# Nanobody swaps against L-2-amino-thiazoline-4-carboxylic acid hydrolase

The target was L-2-amino-thiazoline-4-carboxylic acid hydrolase from a Clostridiaceae bacterium.

Target sequence: MSEKMYAEEELVREVRAANIVRGKWFALLAKHIPAEIFDEAAKKACWEFGLSRKEAAGGECGSSIPMAEYFASGASAKVFQCEILEKSPEKTRLHIGSCPLVEGFRQVGCTPEQIAHYCDLICNGDYGTADSVGLTCTFGELIAHGGKVCDMTLALKK

Starting nanobody, numbered sequentially along the chain: QVQLVESGGGVVQTGDSLMLSCTVSGHGFSKKIGGWFRQTPRKQREFVAAISATAVNLIYGNSVKGRFTVSRDNAKNMVYLRMNSLKPEDTAVYFCAVTSLHTNELDDEELYEYWGQGTQVTVSS

This is the structural model for those sequences.
């Protein structure tokens, strides 16, 4: 057979594994770089990564919906267990029910304090994407801080 | 439920340094953003500085950047503001505030859920 087809659940499992690897690499770099140097670089890198998602997140269109749908679509939505709870052009709220990045941090032995710290650095990616499309991004709860979900609100800038 | 008490205010001279402290009672301080704002009687409240729960994100108002430092001690439930090179225009009532939300929009006063009573800082010429 010249092409191999994959079952959807197998691909979702592989995408989850890849995201766990992302978390492991992040945490392992942090362990081997002095904290003040790593934190500054990670904030900048995560922000720049966030800006690079502008087109995929729908661009500046006057609505919070396209970025929320970007997070809630495709295999990533199944891996991160994303669910849109409230949807409007002005404000969209969604839950992220699972974070394979946090799982990656745990697998390399990070403490709860390190997990919260790394998540706060990584959130600059979401803040960067939101900023690039004219939105604010606020979390009411974060898995890395001991929450059951990441409770994300995307809102138009006033 | 959450109470904030500022301390460390006073009268100082231009060029002096001062450190303000904010004690935060209640549960979950280590998960909250801490912020500092200031107000004169005839102006709207001005953002001074804020620090995220894990101290990863720090932000300063333009008028204080380079002179003020925000920090926190989660074990003691404290937020601090070290003010160096004080000027007469820094004279104000300084308020600490906290929120359980996480965001990079730390300078938005509407974000903050709980506020202290304020402490006076007066900088003489």
């Amino acid at each position: 057979m010249s092409e191999k087809m994959y079952a959807e659940e197998e691909l979702v499992r592989e995408v989850r594994a890849a995201n766990i690897v992302r978390g492991k690499w992040f945490a392992l770099l942090a362990k081997h770089i002095p904290a003040e140097i790593f934190d500054e670089a990670a904030k900048k890198a995560c922000w720049e990564f966030g800006l690079s998602r502008k087109e995929a997140a729908g661009g500046e269109c006057g609505s919070s919906i396209p970025m929320a749908e970007y997070f809630a679509s495709g295999a990533s939505a199944k891996v991160f267990q994303c669910e849109i709870l409230e949807k409007s052009p002005e404000k969209t709220r969604l839950h992220i029910g699972s974070c394979p990045l946090v799982e990656g941090f745990r697998q390399v032995g990070c403490t709860p304090e390190q997990i919260a710290h790394y998540c706060d650095l990584i959130c600059n990616g979401d803040y960067g994407t939101a900023d690039s499309v004219g939105l604010t991004c606020t979390f009411g709860e974060l898995i890395a801080h001991g929450g059951k979900v990441c409770d994300m609100t995307l809102a138009l800038k006033k | 439920q959450v109470q904030l008490v500022e301390s460390g205010g006073g009268v100082v001279q231009t060029g002096d340094s001062l450190m303000l402290s904010c004690t935060v009672s209640g549960h979950g301080f280590s998960k909250k953003i801490g912020g500092w704002f200031r107000q004169t009687p005839r102006k709207q409240r001005e953002f001074v500085a804020a620090i995220s729960a894990t101290a990863v994100n720090l932000i300063y108002g333009n008028s204080v950047k380079g002179r003020f430092t925000v920090s926190r001690d989660n074990a003691k439930n404290m937020v601090y503001l070290r003010m160096n090179s004080l000027k007469p225009e820094d004279t104000a009532v300084y308020f600490c505030a906290v929120t359980s939300l996480h965001t990079n929009e730390l300078d938005d006063e509407e974000l903050y859920e709980y506020w202290g009573q304020g402490t006076q800082v007066t900088v003489s010429s």

Nothing was measured at the bench; every structure and every effect on binding was a computed prediction.

## 1. Asn104→Pro and Glu105→Tyr

Asn104→Pro with Glu105→Tyr, both in the binder's CDR3, was predicted to be a neutral change, so the starting design remained the incumbent. Proline rested against target Tyr127, as asparagine had. Tyrosine kept the contact with target Thr136, reached Thr138 and hydrogen-bonded to the Cys137 backbone. Binder Thr103, however, lost its hydrogen bonds to target Tyr127 and Cys137, so gains and losses may have cancelled.

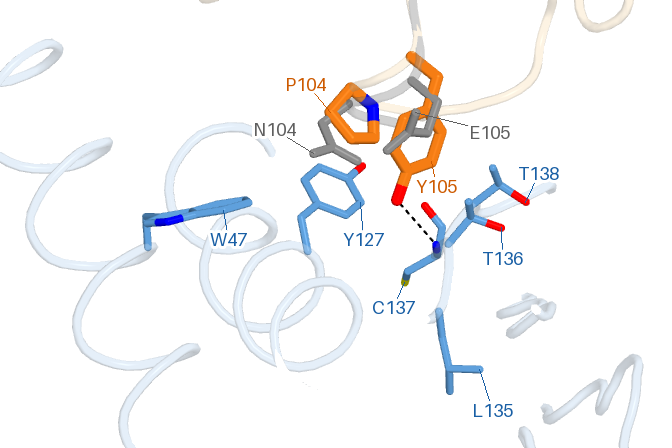
Asn104→Pro and Glu105→Tyr near target Tyr127, Thr136, Cys137 and Thr138, with old side chains gray, new ones orange and target residues blue. The close-ups each come from a single predicted structure, whose polar contacts are dashed; the description keeps to bonds found in a majority of the models.

## 2. Ser100→Ile and Leu101→Asp

With Ser100→Ile and Leu101→Asp in CDR3, the binder's predicted engagement was severely impaired. Serine had grazed target Phe139 and Gly140, while leucine lay against Thr138. The rejected candidate could not be placed reliably on the target, leaving no new contacts to interpret and no way to divide the blame.

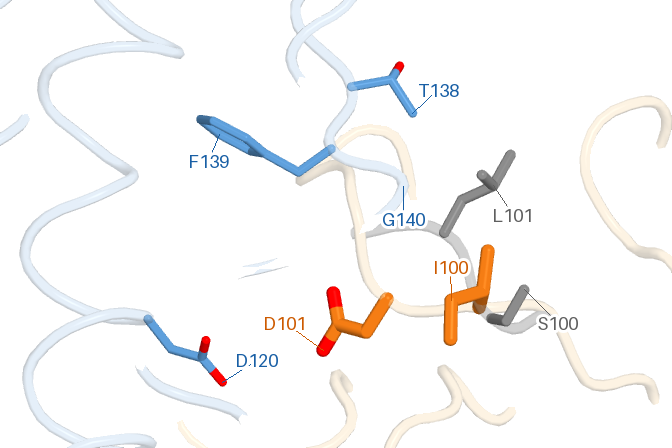
Ser100→Ile and Leu101→Asp overlaid on the incumbent's pose, near target Thr138, Phe139 and Gly140.

## 3. Asn57→His

For Asn57→His in CDR2, the predicted outcome was a gain of affinity, and this candidate became the incumbent. Asparagine had only brushed Lys43, Asp120 and Asn124 on the target's helices. Histidine settled against Lys43 and hydrogen-bonded to the Asp120 backbone. Its larger, still polar ring plausibly bridged a gap that the amide had left open.

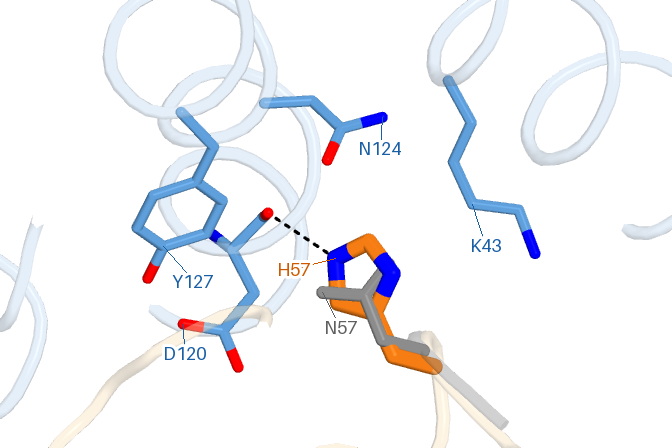
Asn57→His among target Lys43, Asp120, Asn124 and Tyr127.

## 4. Ala53→Arg

The modelled effect of Ala53→Arg, in CDR2, was detrimental to binding, and the swap was dropped. Alanine had scarcely reached target His145, whereas arginine pressed against it and formed a hydrogen bond. Meanwhile, binder Lys31 and His102 lost their own contacts with His145, and binder His57 moved its hydrogen bond from target Asp120 to Asn124. The long side chain may have displaced more than it contributed.

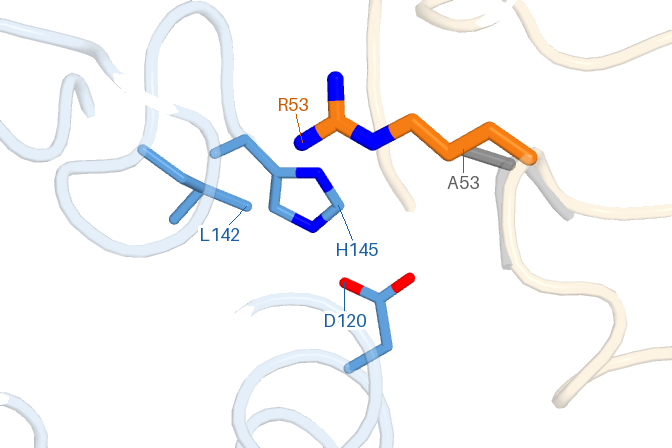
Ala53→Arg beside target Asp120, Leu142 and His145.

## 5. His102→Tyr and Asn104→Pro

When His102→Tyr and Asn104→Pro entered the incumbent's CDR3, predicted binding declined, and the pair was discarded. Tyrosine kept histidine's contacts with target Phe139, Leu142 and His145, added Gly140 and Glu141, and hydrogen-bonded to His145. Proline still met target Tyr127. Yet binder Thr103 lost its bond to target Cys137, as in the earlier proline candidate, and binder His57 again switched to target Asn124. Proline's rigid backbone may have disturbed the loop, although its effect was not isolated.

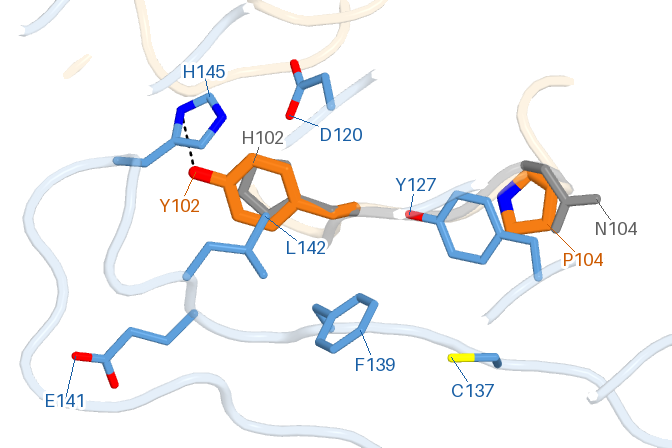
His102→Tyr and Asn104→Pro with target Tyr127, Phe139, Glu141, Leu142 and His145.

## 6. Val56→Ile

Judged against the incumbent, Val56→Ile in CDR2 reduced predicted binding, so valine stayed. Both residues nestled against target His117, Asp120 and Leu121 and bonded through their backbone to Lys43. Isoleucine also leaned on Lys43, while binder His57 traded target Asp120 for Asn124. The contacts gave no clear cause, though this helical site may have had little room for an extra carbon.

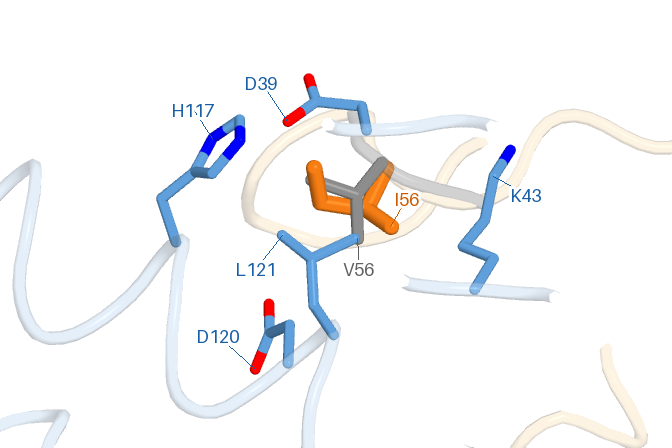
Val56→Ile amid target Lys43, His117, Asp120 and Leu121.

## 7. Asn104→Phe

Asn104→Phe in CDR3 was, by prediction, probably neutral, and the incumbent stood. The aromatic ring retained the contact with target Tyr127 and extended to Trp47, but binder His102 stopped packing against target Phe139. The added hydrophobic contact may merely have offset that loss.

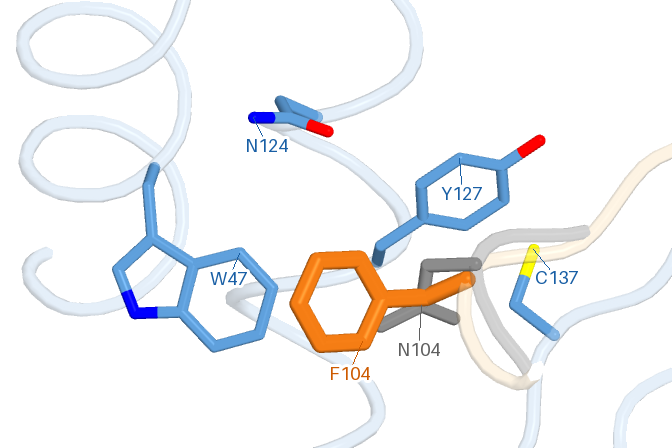
Asn104→Phe near target Trp47, Asn124 and Tyr127.

## 8. Ile33→Gly and Glu113→Asp

Once the binder took on Ile33→Gly in CDR1 and Glu113→Asp in CDR3, its expected engagement was enhanced, and both swaps were carried forward. Neither position touched the target steadily, before or after. Binder His57 shifted its hydrogen bond from target Asp120 to Asn124, but losing candidates had done so too, so the contacts did not explain the gain. An indirect effect on loop shape was possible.

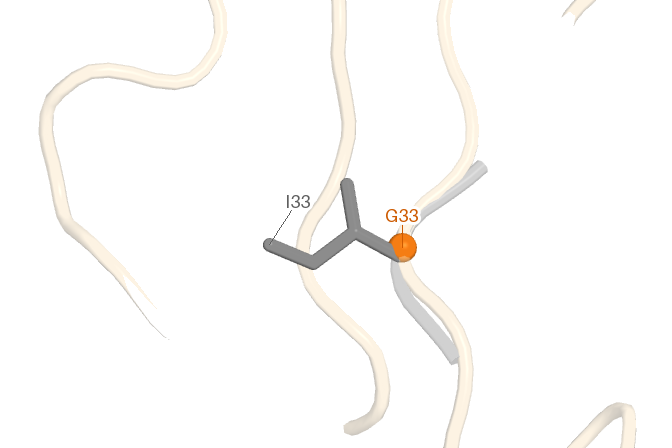
Ile33→Gly, with no target residue near enough to be drawn.

## 9. Glu105→Ser

For Glu105→Ser in CDR3, the prediction was essentially unchanged affinity, and glutamate was retained. It had lain against target Thr136, close to the like charge of Asp131. Serine removed that repulsion but hardly reached Thr136, and binder His57 lost its bond to target Asn124. Electrostatic relief perhaps balanced the lost contact.

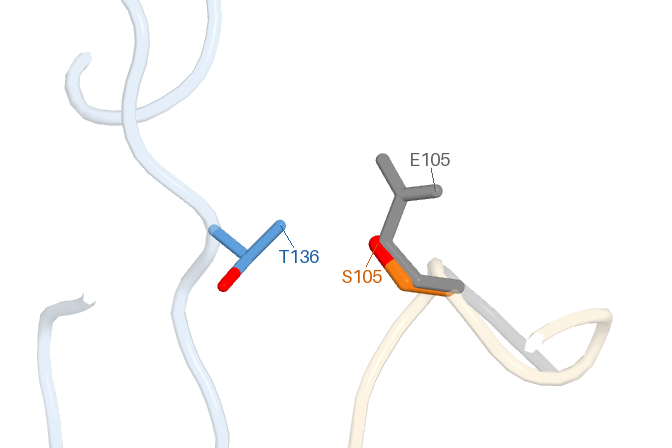
Glu105→Ser next to target Thr136.

## 10. Val56→Ile and Leu101→Asp

The computed effect of Val56→Ile in CDR2 with Leu101→Asp in CDR3 was unfavorable, and neither was kept. Isoleucine reproduced valine's contacts, which now included packing against target Lys43. Leucine had skimmed target Phe139 and Gly140 in this incumbent, while aspartate sat against Thr138. Partly burying a charge can be costly, but isoleucine had already lost on its own, so aspartate's share remained uncertain.

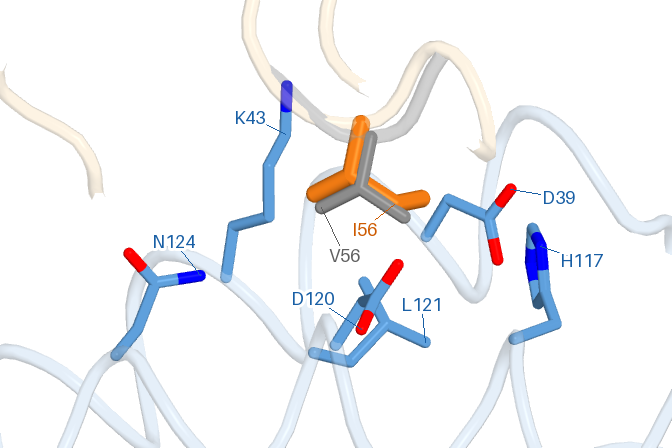
Val56→Ile with target Lys43, His117, Asp120, Leu121 and Asn124.

## 11. Thr54→Tyr and Thr103→Asn

When Thr54→Tyr in CDR2 and Thr103→Asn in CDR3 were introduced, modelled binding weakened, and the incumbent held. Tyrosine kept target Ala116 and reached His145, but gave up His117 and the hydrogen-bonded contact with Asp120. Asparagine touched target Tyr127 and bonded to Thr138, but Thr103's bonds to Tyr127 and Cys137 disappeared. Binder His102 also left target His145. Either compact threonine may have fitted its polar site better than its replacement.

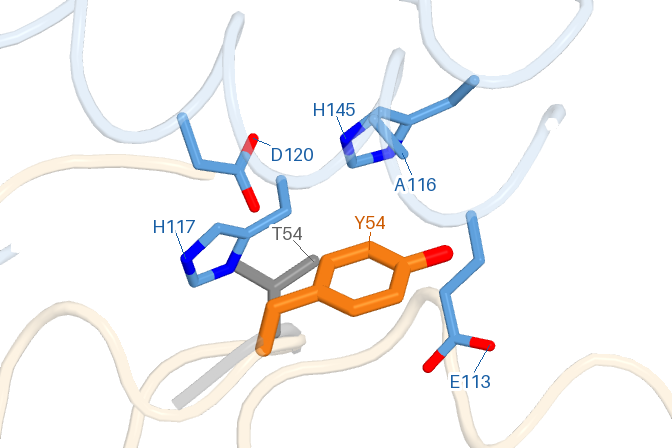
Thr54→Tyr beside target Ala116, His117, Asp120 and His145.

## 12. Leu101→Asn and Glu110→Tyr

Relative to the incumbent, Leu101→Asn with Glu110→Tyr, both in CDR3, lowered predicted binding and was set aside. Asparagine rested on target Thr138, replacing leucine's light touch on Phe139 and Gly140. Glutamate had formed a salt bridge with target Lys158, whereas tyrosine found no lasting partner. Losing that charge pair was a plausible cause, though neither swap was tried alone.

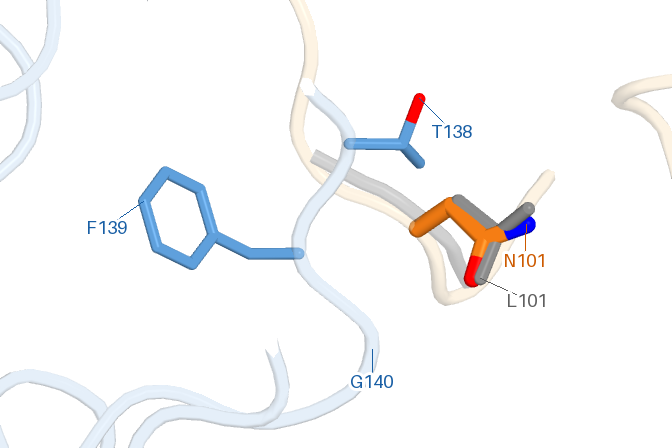
Leu101→Asn near target Thr138, Phe139 and Gly140.

## 13. Ala53→Thr and Asn104→Tyr

Ala53→Thr in CDR2 with Asn104→Tyr in CDR3 was predicted to make a worse binder and was not adopted. Tyrosine added target Trp47 to the Tyr127 contact, much as the neutral phenylalanine had. Threonine exchanged alanine's faint contact with target His145 for a hydrogen bond to Asp120, and binder Lys31 lost its bond to the target's His145 backbone. Arg53 had brought the same loss, which suggested, without proving, that position 53 needed to stay small.

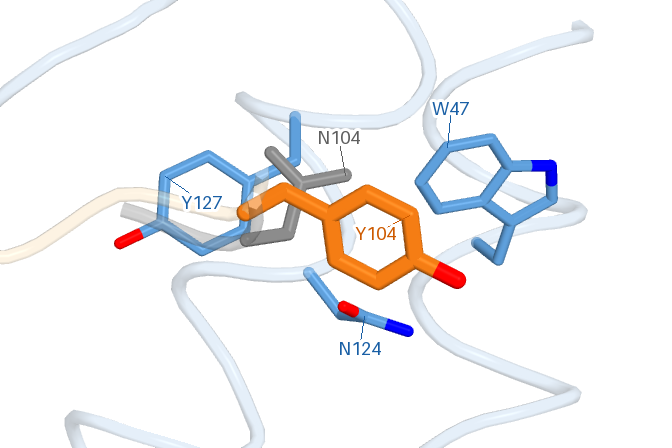
Asn104→Tyr among target Trp47, Asn124 and Tyr127.

## 14. His102→Tyr and Asn104→Met

With His102→Tyr and Asn104→Met in CDR3, predicted engagement was enhanced, making this candidate the incumbent. Tyr102 preserved the backbone pairing with target Phe139 and the packing on Phe139, Leu142 and His145, adding Glu141 and a bond from its own backbone to Tyr127. Methionine took over asparagine's place against target Tyr127, while binder Thr103 kept its bonds and gained another to target Thr138.

Tyr102 had earlier lost alongside proline, so flexible methionine may have accommodated it better. The incumbent had also changed in between, and neither swap could be credited alone.

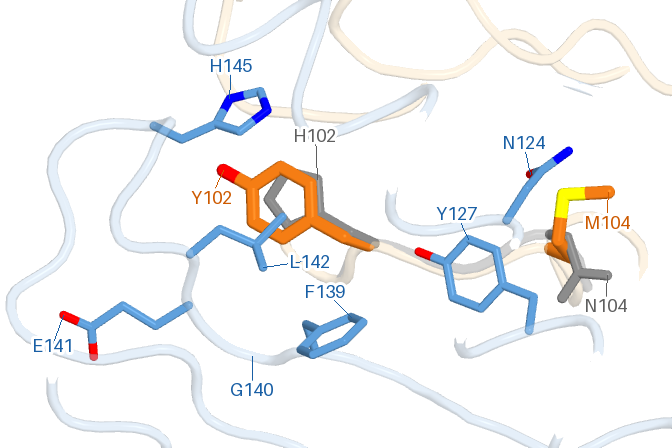
His102→Tyr and Asn104→Met with target Tyr127, Phe139, Glu141, Leu142 and His145.

## 15. Tyr102→Val and Asp108→Glu

For Tyr102→Val with Asp108→Glu, both in CDR3, the predicted outcome was a loss of affinity, and the incumbent remained. Valine kept the backbone pairing with target Phe139 but packed only against Leu142, and binder residues 102 and 103 both lost their bonds to target Tyr127. Aspartate's slight contact with target Lys158 vanished with glutamate, as did binder Glu110's salt bridge. The missing ring, the broken charge pair or both could have been responsible.

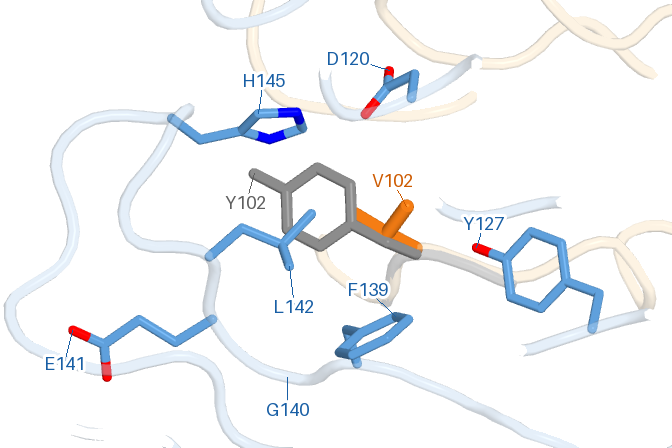
Tyr102→Val near target Tyr127, Phe139, Leu142 and His145.

## What the predictions favored

Candidate 14 was the best overall, with a confidently modelled interface and far better predicted binding than the start. It carried Ile33→Gly, Asn57→His, His102→Tyr, Asn104→Met and Glu113→Asp.

Final sequence: QVQLVESGGGVVQTGDSLMLSCTVSGHGFSKKGGGWFRQTPRKQREFVAAISATAVHLIYGNSVKGRFTVSRDNAKNMVYLRMNSLKPEDTAVYFCAVTSLYTMELDDEELYDYWGQGTQVTVSS

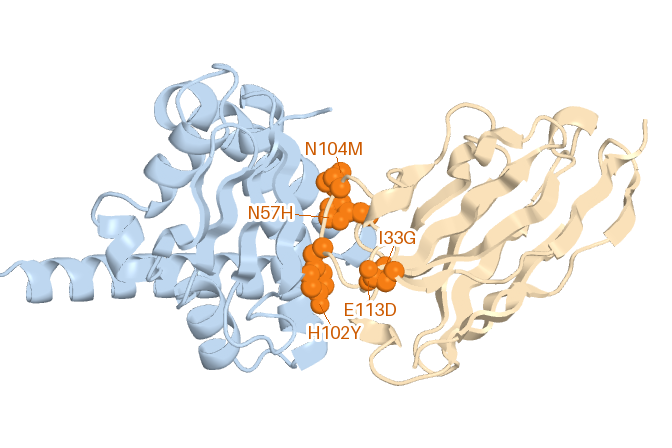
The whole final complex, with the target pale blue, the binder pale orange and side chains that differ from the start as orange spheres.

Against the target's helices, the predictions favored a closely fitted CDR2: a small hydroxyl side chain at 54 for target Asp120, a compact hydrophobe at 56 for His117 and Leu121, and a polar ring at 57. That histidine, the only swap to win alone, ended up bonded to target Asn124 and resting on Tyr127.

In CDR3, they favored an aromatic residue at 102, pairing backbones with target Phe139 and covering Leu142 and His145, followed by a hydrogen-bonding threonine at 103 for target Tyr127, Cys137 and Thr138. Flexible methionine at 104 suited Tyr102, and an acid at 110 complemented target Lys158. Binder position 105 seemed tolerant, and shortening binder residues 33 and 113 together helped without direct contact.

The predictions argued against enlarging binder positions 53 and 56. More tentatively, because these swaps came in pairs, they disfavored bulk at 54, polar replacements for Leu101, a small residue at 102, proline at 104 alongside Tyr102, and removal of the charge at 110.